# Side-chain substitutions at the interface of a minibinder with a DUF5615 protein

The target was a DUF5615 domain-containing protein from unclassified Bacteroidota, or possibly one domain of it: MKFLIDVCLGVLIEKKLSESFNYDFKNIRDIDSQMEDTNILKIAYNEKRIIITSDKDFGELIFKNKMKHHGILLLKFDDLPFNNRVDAIINILKNYNKYLDNNFCVYHNNKLRIKKL

The starting design was a 92-residue minibinder: QNHEIIPPYTVEETVEIQEGYIKYYEDLLAKYGHSSPEIERSIEKHMREARELIKIIKDPNISEEERKQDIDEIQYHYLMIDWDLDDLEALN

Modelled complex:
Amino acid sequence: MKFLIDVCLGVLIEKKLSESFNYDFKNIRDIDSQMEDTNILKIAYNEKRIIITSDKDFGELIFKNKMKHHGILLLKFDDLPFNNRVDAIINILKNYNKYLDNNFCVYHNNKLRIKKL
Amino acid sequence: QNHEIIPPYTVEETVEIQEGYIKYYEDLLAKYGHSSPEIERSIEKHMREARELIKIIKDPNISEEERKQDIDEIQYHYLMIDWDLDDLEALN
Repeated sequence: MKFLIDVCLGVLIEKKLSESFNYDFKNIRDIDSQMEDTNILKIAYNEKRIIITSDKDFGELIFKNKMKHHGILLLKFDDLPFNNRVDAIINILKNYNKYLDNNFCVYHNNKLRIKKL
Repeated sequence: QNHEIIPPYTVEETVEIQEGYIKYYEDLLAKYGHSSPEIERSIEKHMREARELIKIIKDPNISEEERKQDIDEIQYHYLMIDWDLDDLEALN
């Protein structure tokens, strides 16, 4: 599986994920830490990567602007301690990775939501 | 995407389901009072955009592909309303 990690998740989470999985992780920080979301989406689509982010503005780009994607994992967990945030992402990527491909997914309140209904 | 045999909802049934969700969110918003105008404005924006899309999916002349895309966008607005309601609830 291939992922593109947004800058907002931070370097420590980037490191923990690369230590925990054999997945192909690419970090936006290594390309351009000031990259606009539209360009993040273009790179992820061209390279067939699932975006991991905490920036809810990606939803508008996908659904209103109709931009193409291979999956978005949107994380609403800034209220959690760091270790709990790491554990949540690791659990999602280990146990729920099949639901991420080509889907817009939101993690909040210990639940992974794909679409309502 | 679903491969089940269950027949699809009619356009009228689909609209009724969506209007039911809007009513549900209106009732929830009324219960929290005005603890955050910024969050309430965000919820109201998403509800307004969902209502406009509900009007669009009523049109029998749009393609089934366009109707499906519009329903998907309605679902996105519900996800964002759920996000905002959780933030609003945390303030109370």

The site combined a nonpolar patch (target F63, L74, F104 and V106) with many basic residues, and the binder met it mainly through helix 3. Binder Y76, L79, M80 and W83 supplied much of the packing, while E73, D82, D84 and D87 formed salt bridges with target K66, R113, K56 and K76, respectively. From helix 2, E49 paired with target K64.

Binding was never measured, and all structures and outcomes described here are computed predictions. Each step introduced one or two substitutions into the reference, meaning the best binder design up to that point, and was compared with it.

## The centre of helix 3 and its surroundings

In step 1, I17F+W83Q ranked lower than the starting design. Binder I17, in helix 1, had no consistent target contact, whereas W83 lay against target K56, L74, K76 and V106. The variant could not be placed with confidence. Replacing a broad ring with a polar amide was the likelier cause, although the substitutions were not separated.

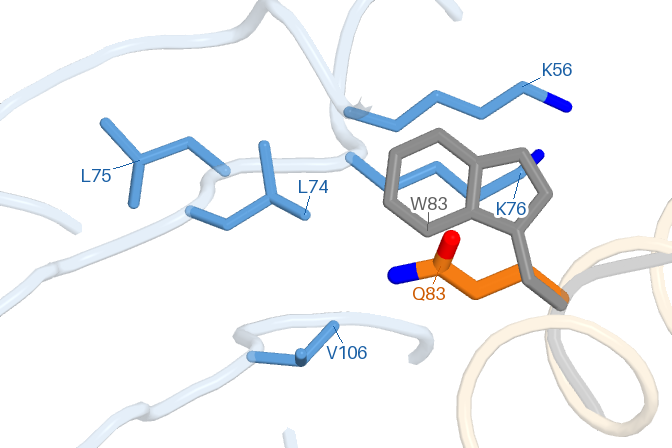
W83Q overlaid on the earlier pose near target K56, L74, K76 and V106, with the old side chain gray, the new one orange and target residues blue. These views use one predicted model apiece and draw its polar contacts as dashes; some don't hold up in repeat predictions, and the text doesn't count them.

Step 2, Y21R, left the ranking about the same and was not retained. Neither tyrosine nor arginine at this helix 1 position engaged the target steadily, which may explain why so different a side chain mattered little.

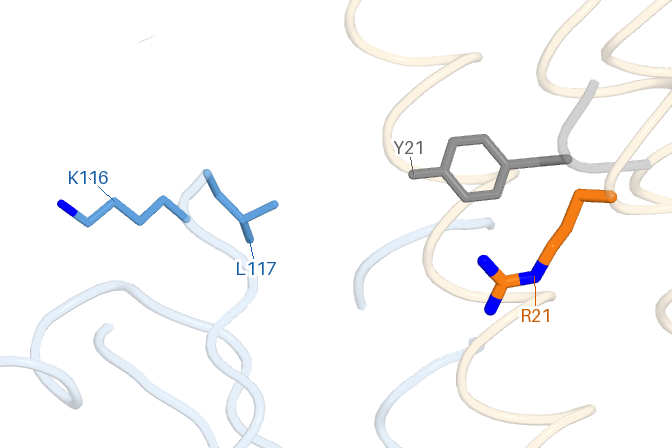
Y21R, with target K116 and L117.

W83F, in step 3, was predicted to bind worse. Phenylalanine kept an aromatic ring where tryptophan had met target L74, V106 and two lysines, yet no reliable pose emerged. This suggested that the patch needed the larger surface or particular shape of the indole.

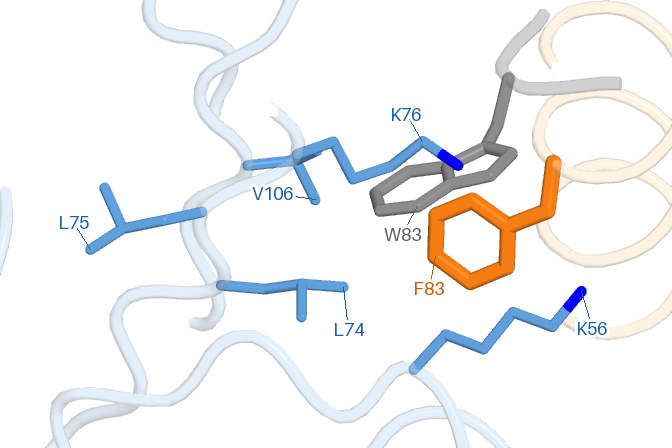
W83F among target K56, L74, L75, K76 and V106.

The predicted effect of E73F+D87F in step 4 was negative. Binder E73 had touched target F63 and K64 and paired with K66, while binder D87 had paired with target K76. With both acids replaced, the pose was uncertain, plausibly because phenylalanine cannot complement a lysine's charge.

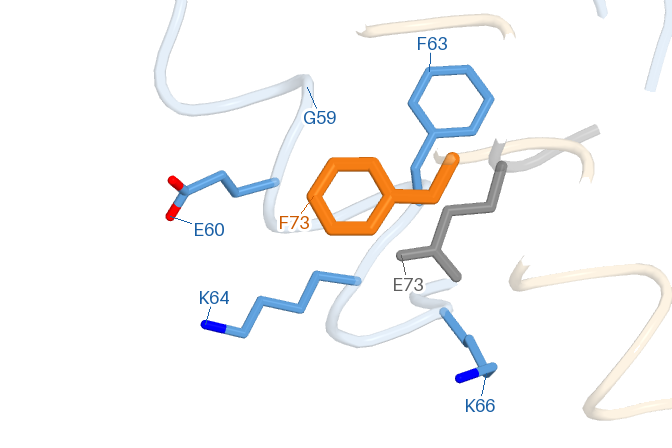
E73F beside target E60, F63, K64 and K66.

Step 5, W83Q+D86Y, gave a poorer predicted binder. Besides losing the tryptophan's packing, helix 3 lost the aspartate that hydrogen-bonded to target H108 and N109. No dependable complex was obtained, and the share of D86Y in the decline remained unknown.

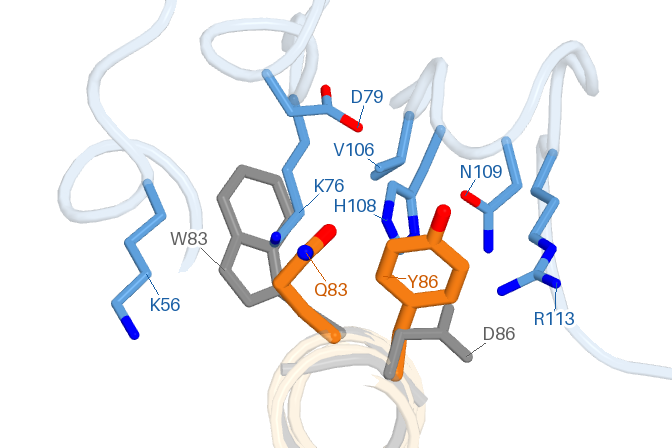
W83Q+D86Y overlaid on the earlier pose, near target K56, K76, V106, H108 and N109.

In step 6, D72N+D84E ranked far higher and became the reference. Binder D72 had only grazed target F63, but N72 rested against F63 and K115 and hydrogen-bonded to the latter. Binder E84, one methylene longer than aspartate, kept the salt bridge with target K56.

The pose also shifted: binder N2 gained a backbone-to-backbone hydrogen bond with target L112, and binder H3 settled against target Y96 and Y99. The neutral amide, the longer acid or both may have allowed this broader fit.

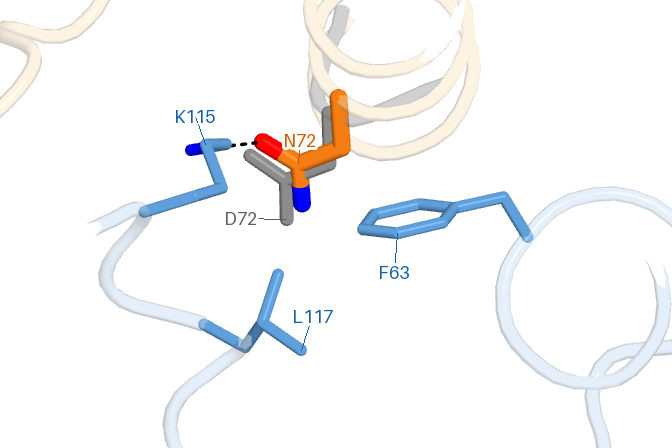
D72N with target F63, K115 and L117.

E16R, in step 7, was predicted to bind better and was carried forward. Neither residue at this helix 1 position made a lasting target contact, and a salt bridge between binder E4 and target K111 disappeared. The contacts did not explain the gain.

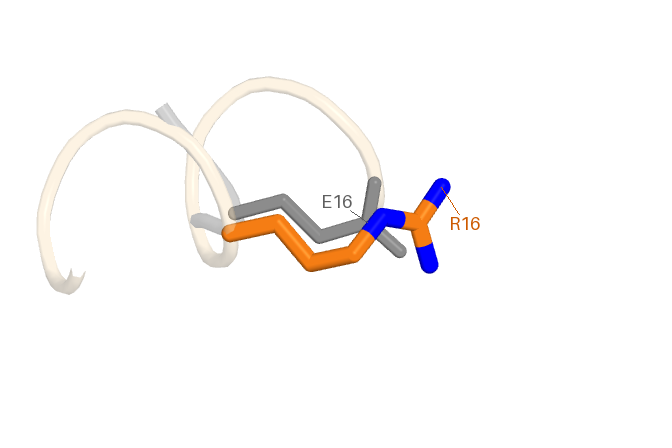
E16R, with no target residue near enough to draw.

Step 8, Y76I, ranked far worse. The binder's tyrosine had covered target G59, E60, F63 and F104 and hydrogen-bonded to the E60 backbone. With isoleucine, which is shorter and has neither ring nor hydroxyl, placement became unreliable. Hydrophobicity alone appeared insufficient here.

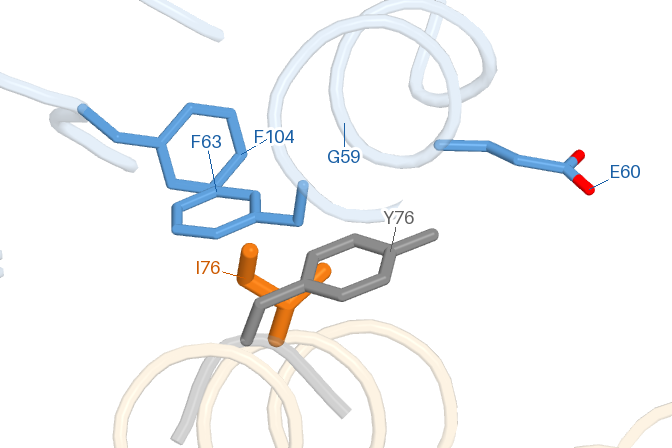
Y76I overlaid on the earlier pose, with target G59, E60, F63 and F104.

## Helix 2, the N-terminal strand and the length of helix 3

In step 9, K45Y had a strongly negative predicted effect. Binder K45, in helix 2, had sat near the like-charged target K64, and tyrosine only brushed target E60 and K64. Binder Y76 and W83 lost contact with target F104 and L75, respectively, so disturbed central packing may have outweighed any relief of repulsion.

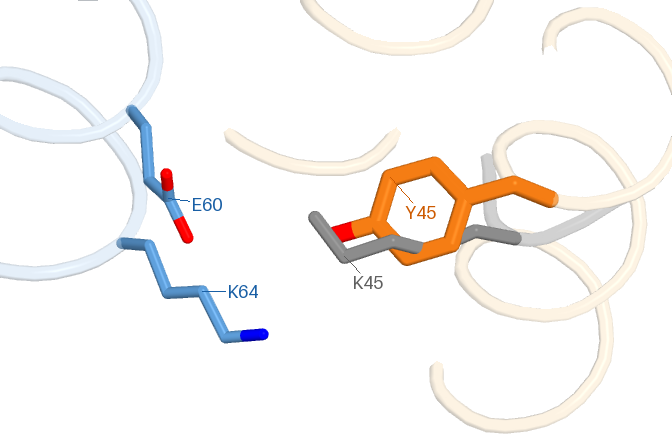
K45Y near target E60 and K64.

I5V+Q75N, in step 10, ranked far lower. In the binder's strand, I5 had lain against target Y99, I114 and K116, while in helix 3, Q75 had touched and hydrogen-bonded to target K115. The variant had no trustworthy pose. Each side chain lost one carbon, and either may have fallen short of its partners.

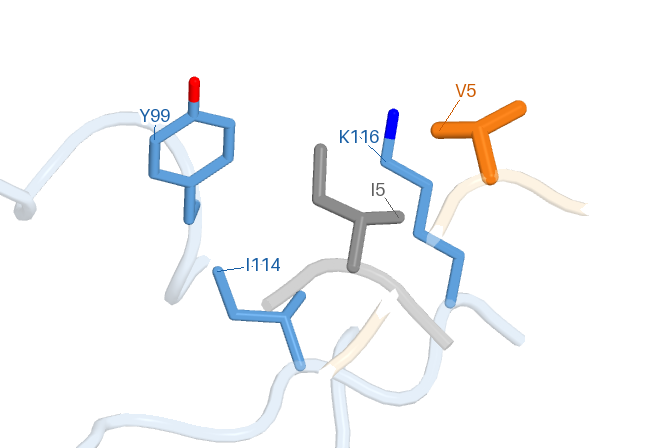
I5V overlaid on the earlier pose, with target Y99, I114 and K116.

Step 11, L79Y+W83F, produced a much poorer predicted binder. Binder L79 had fitted against target F104 and R113, one helical turn from W83, and the variant could not be positioned confidently. Because W83F had already been unfavorable alone, this showed only that a larger neighbour did not rescue it.

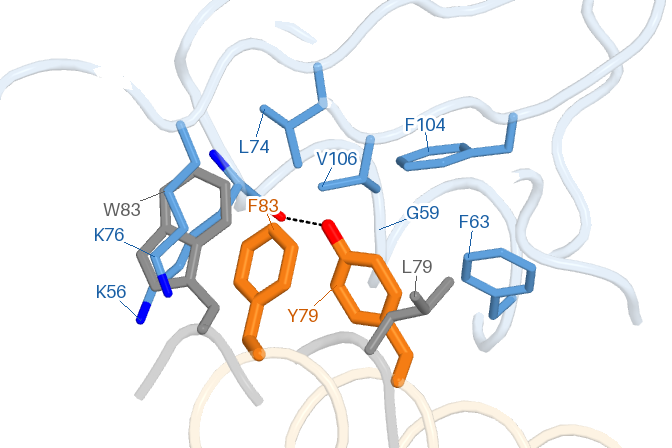
L79Y+W83F amid target K56, F63, L74, K76, F104 and V106.

In step 12, H46N+N72D was predicted to bind far worse. Binder H46, in helix 2, had no stable target contact, whereas N72 had touched and hydrogen-bonded to target K115. The pose became uncertain. Together with step 6, this suggested a preference for asparagine at position 72 despite the nearby lysine, although neither step isolated it.

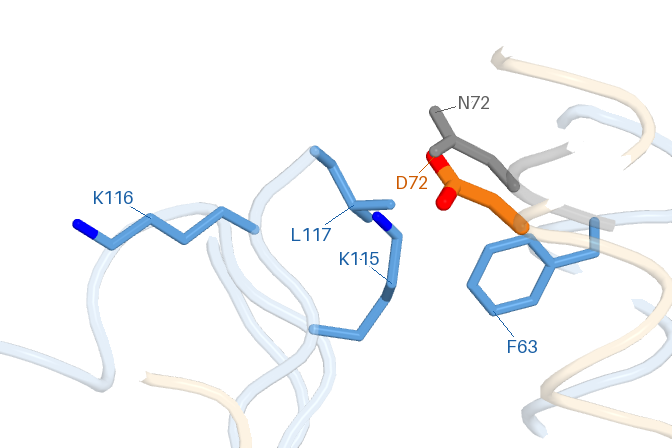
N72D overlaid on the earlier pose, near target F63, K115, K116 and L117.

The predicted effect of D82F in step 13 was neutral, and the reference was kept. In this comparison, binder D82 made only marginal contact with target H108, while phenylalanine lay against both H108 and R113. The position tolerated a ring, but the added packing brought no evident advantage.

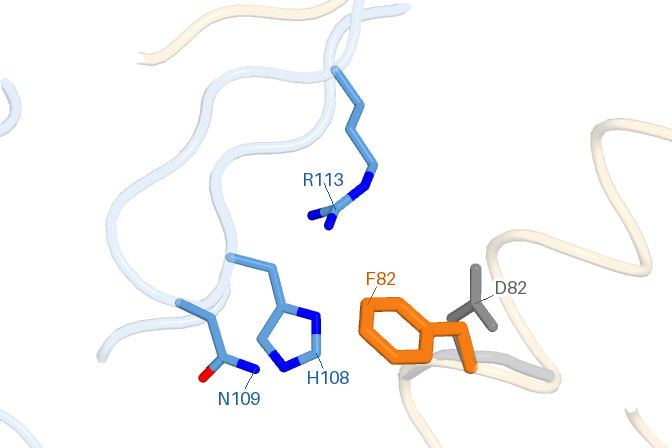
D82F beside target H108, N109 and R113.

Step 14, E73M, ranked far lower. The binder's glutamate had leaned on target F63, whereas methionine met target E60 in a different pose. As step 4 had also placed a nonpolar residue here, an acid may have helped to orient helix 3 beside the target's lysines.

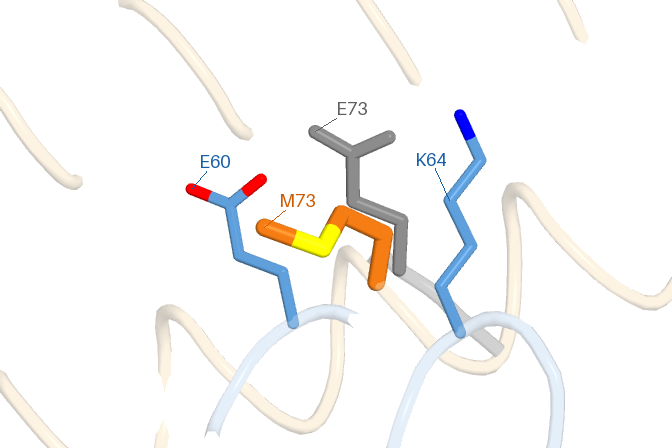
E73M near target E60 and K64, with the old binder overlaid on the new pose.

## Helix 1 and the target-facing side of helix 3

I22E, in step 15, ranked better and entered the reference. This helix 1 position had no persistent target contact before or after, although binder N72 gained packing against target L117. An indirect adjustment was possible, but no contact of the glutamate itself accounted for the result.

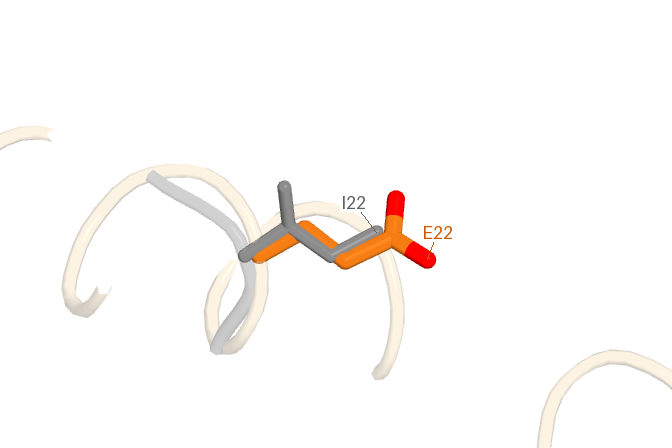
I22E, with no target residue within drawing range.

In step 16, Y76H was predicted to bind worse. Histidine retained contact with target G59, F63 and F104 but lost the packing and hydrogen bond with E60. Binder M80 and N72 also parted from target F104 and L117, respectively, though binder H3 gained a hydrogen bond to target Y99. The decline was milder than with isoleucine, consistent with a smaller ring doing part of tyrosine's work.

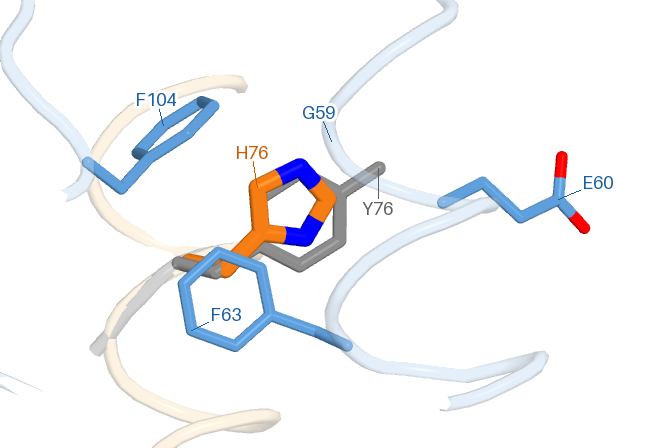
Y76H with target G59, E60, F63 and F104.

Step 17, E84R, had a negative predicted effect. Arginine still touched target K56, but the salt bridge gave way to two neighbouring positive charges, and binder N72 lost its contact with target L117. Charge repulsion was the simplest interpretation.

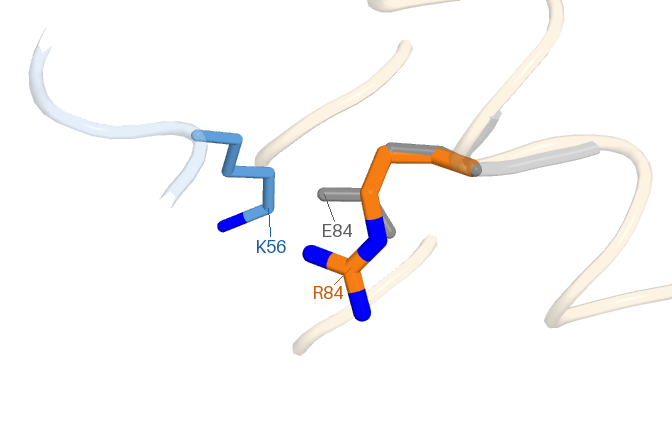
E84R next to target K56.

## The N-terminal segment and position 76

N2W+I5L, in step 18, ranked lower. Binder W2 kept the backbone hydrogen bond to target L112 and added packing against target N91, I92, Y96, Y107 and L112. Binder L5 held target Y99 and I114 but lost K116, and binder N72 lost target L117. The changed branching at position 5 may have been costly, but the bulky tryptophan could also have been responsible.

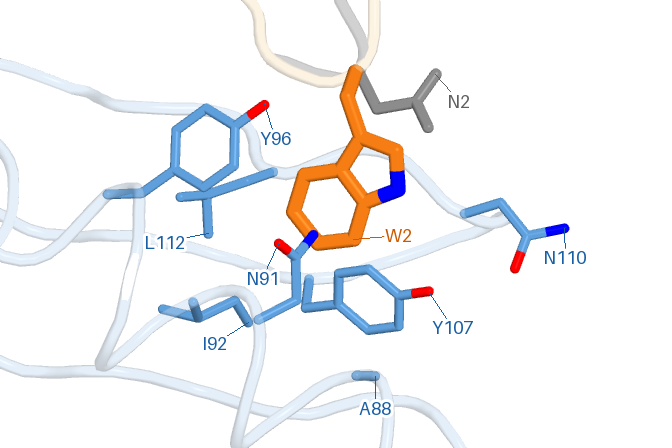
N2W among target N91, I92, Y96, Y107 and L112.

In step 19, I6Q+Y76I was a far poorer predicted binder. In the loop after the binder's strand, Q6 kept the backbone bond to target I114 and added a backbone hydrogen bond with K115, but lost packing against I114. Binder I76 touched target I62, F63 and F104, giving up G59 and E60.

Binder K45 and H46 now engaged target E60, while the salt bridges from binder E49 and D82 to target K64 and R113 were lost. Given step 8, removal of the tyrosine probably explained much of the decline.

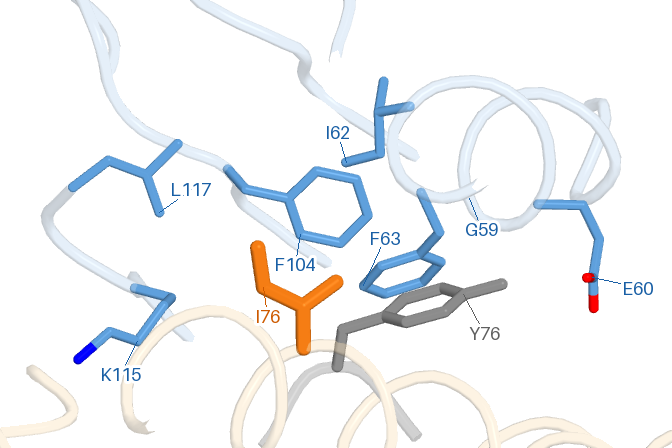
Y76I with target G59, E60, I62, F63 and F104.

## The complete interface

The best design, reached at step 15, carried E16R+I22E+D72N+D84E. It ranked far higher than the starting design, and its interface was predicted with confidence.

Its sequence was: QNHEIIPPYTVEETVRIQEGYEKYYEDLLAKYGHSSPEIERSIEKHMREARELIKIIKDPNISEEERKQDINEIQYHYLMIDWELDDLEALN

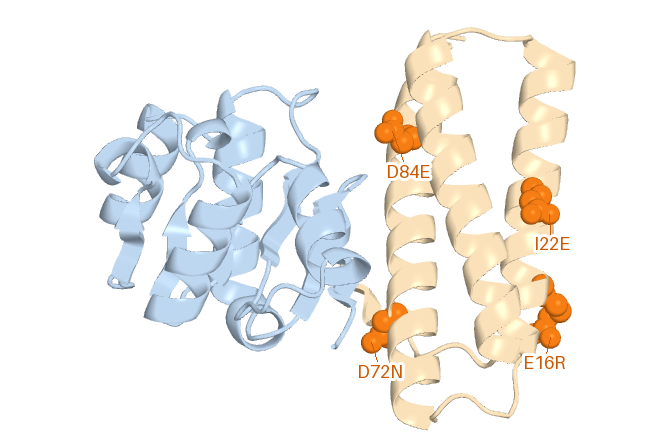
The final complex, with the target pale blue, the binder pale orange and side chains that differ from the start as orange spheres.

The predictions favored a binder helix with two large aromatic anchors: tryptophan at position 83, against target L74, V106 and adjacent lysines, and tyrosine at 76, covering target F63 and F104 while bonding to the E60 backbone. Binder L79 and M80 supplied nonpolar packing between them. Around this centre, binder acids at 49, 82, 84 and 87 met target K64, R113, K56 and K76, although position 82 also accepted phenylalanine. Binder D86 bonded to target H108 and N109, and the amides N72 and Q75 to target K115. Binder residues 2 to 6 added backbone pairing with target L112 and I114, with H3 and I5 against target Y99.

The predictions disfavored smaller residues at binder positions 76 and 83, a nonpolar replacement for E73, a positive charge at 84 and tyrosine at 45. Paired substitutions argued, less directly, for leaving I5, N72 and Q75 intact. Arginine at 16 and glutamate at 22 were favored without any steady target contact, whereas extra aromatic packing at the periphery was no guarantee of better predicted binding.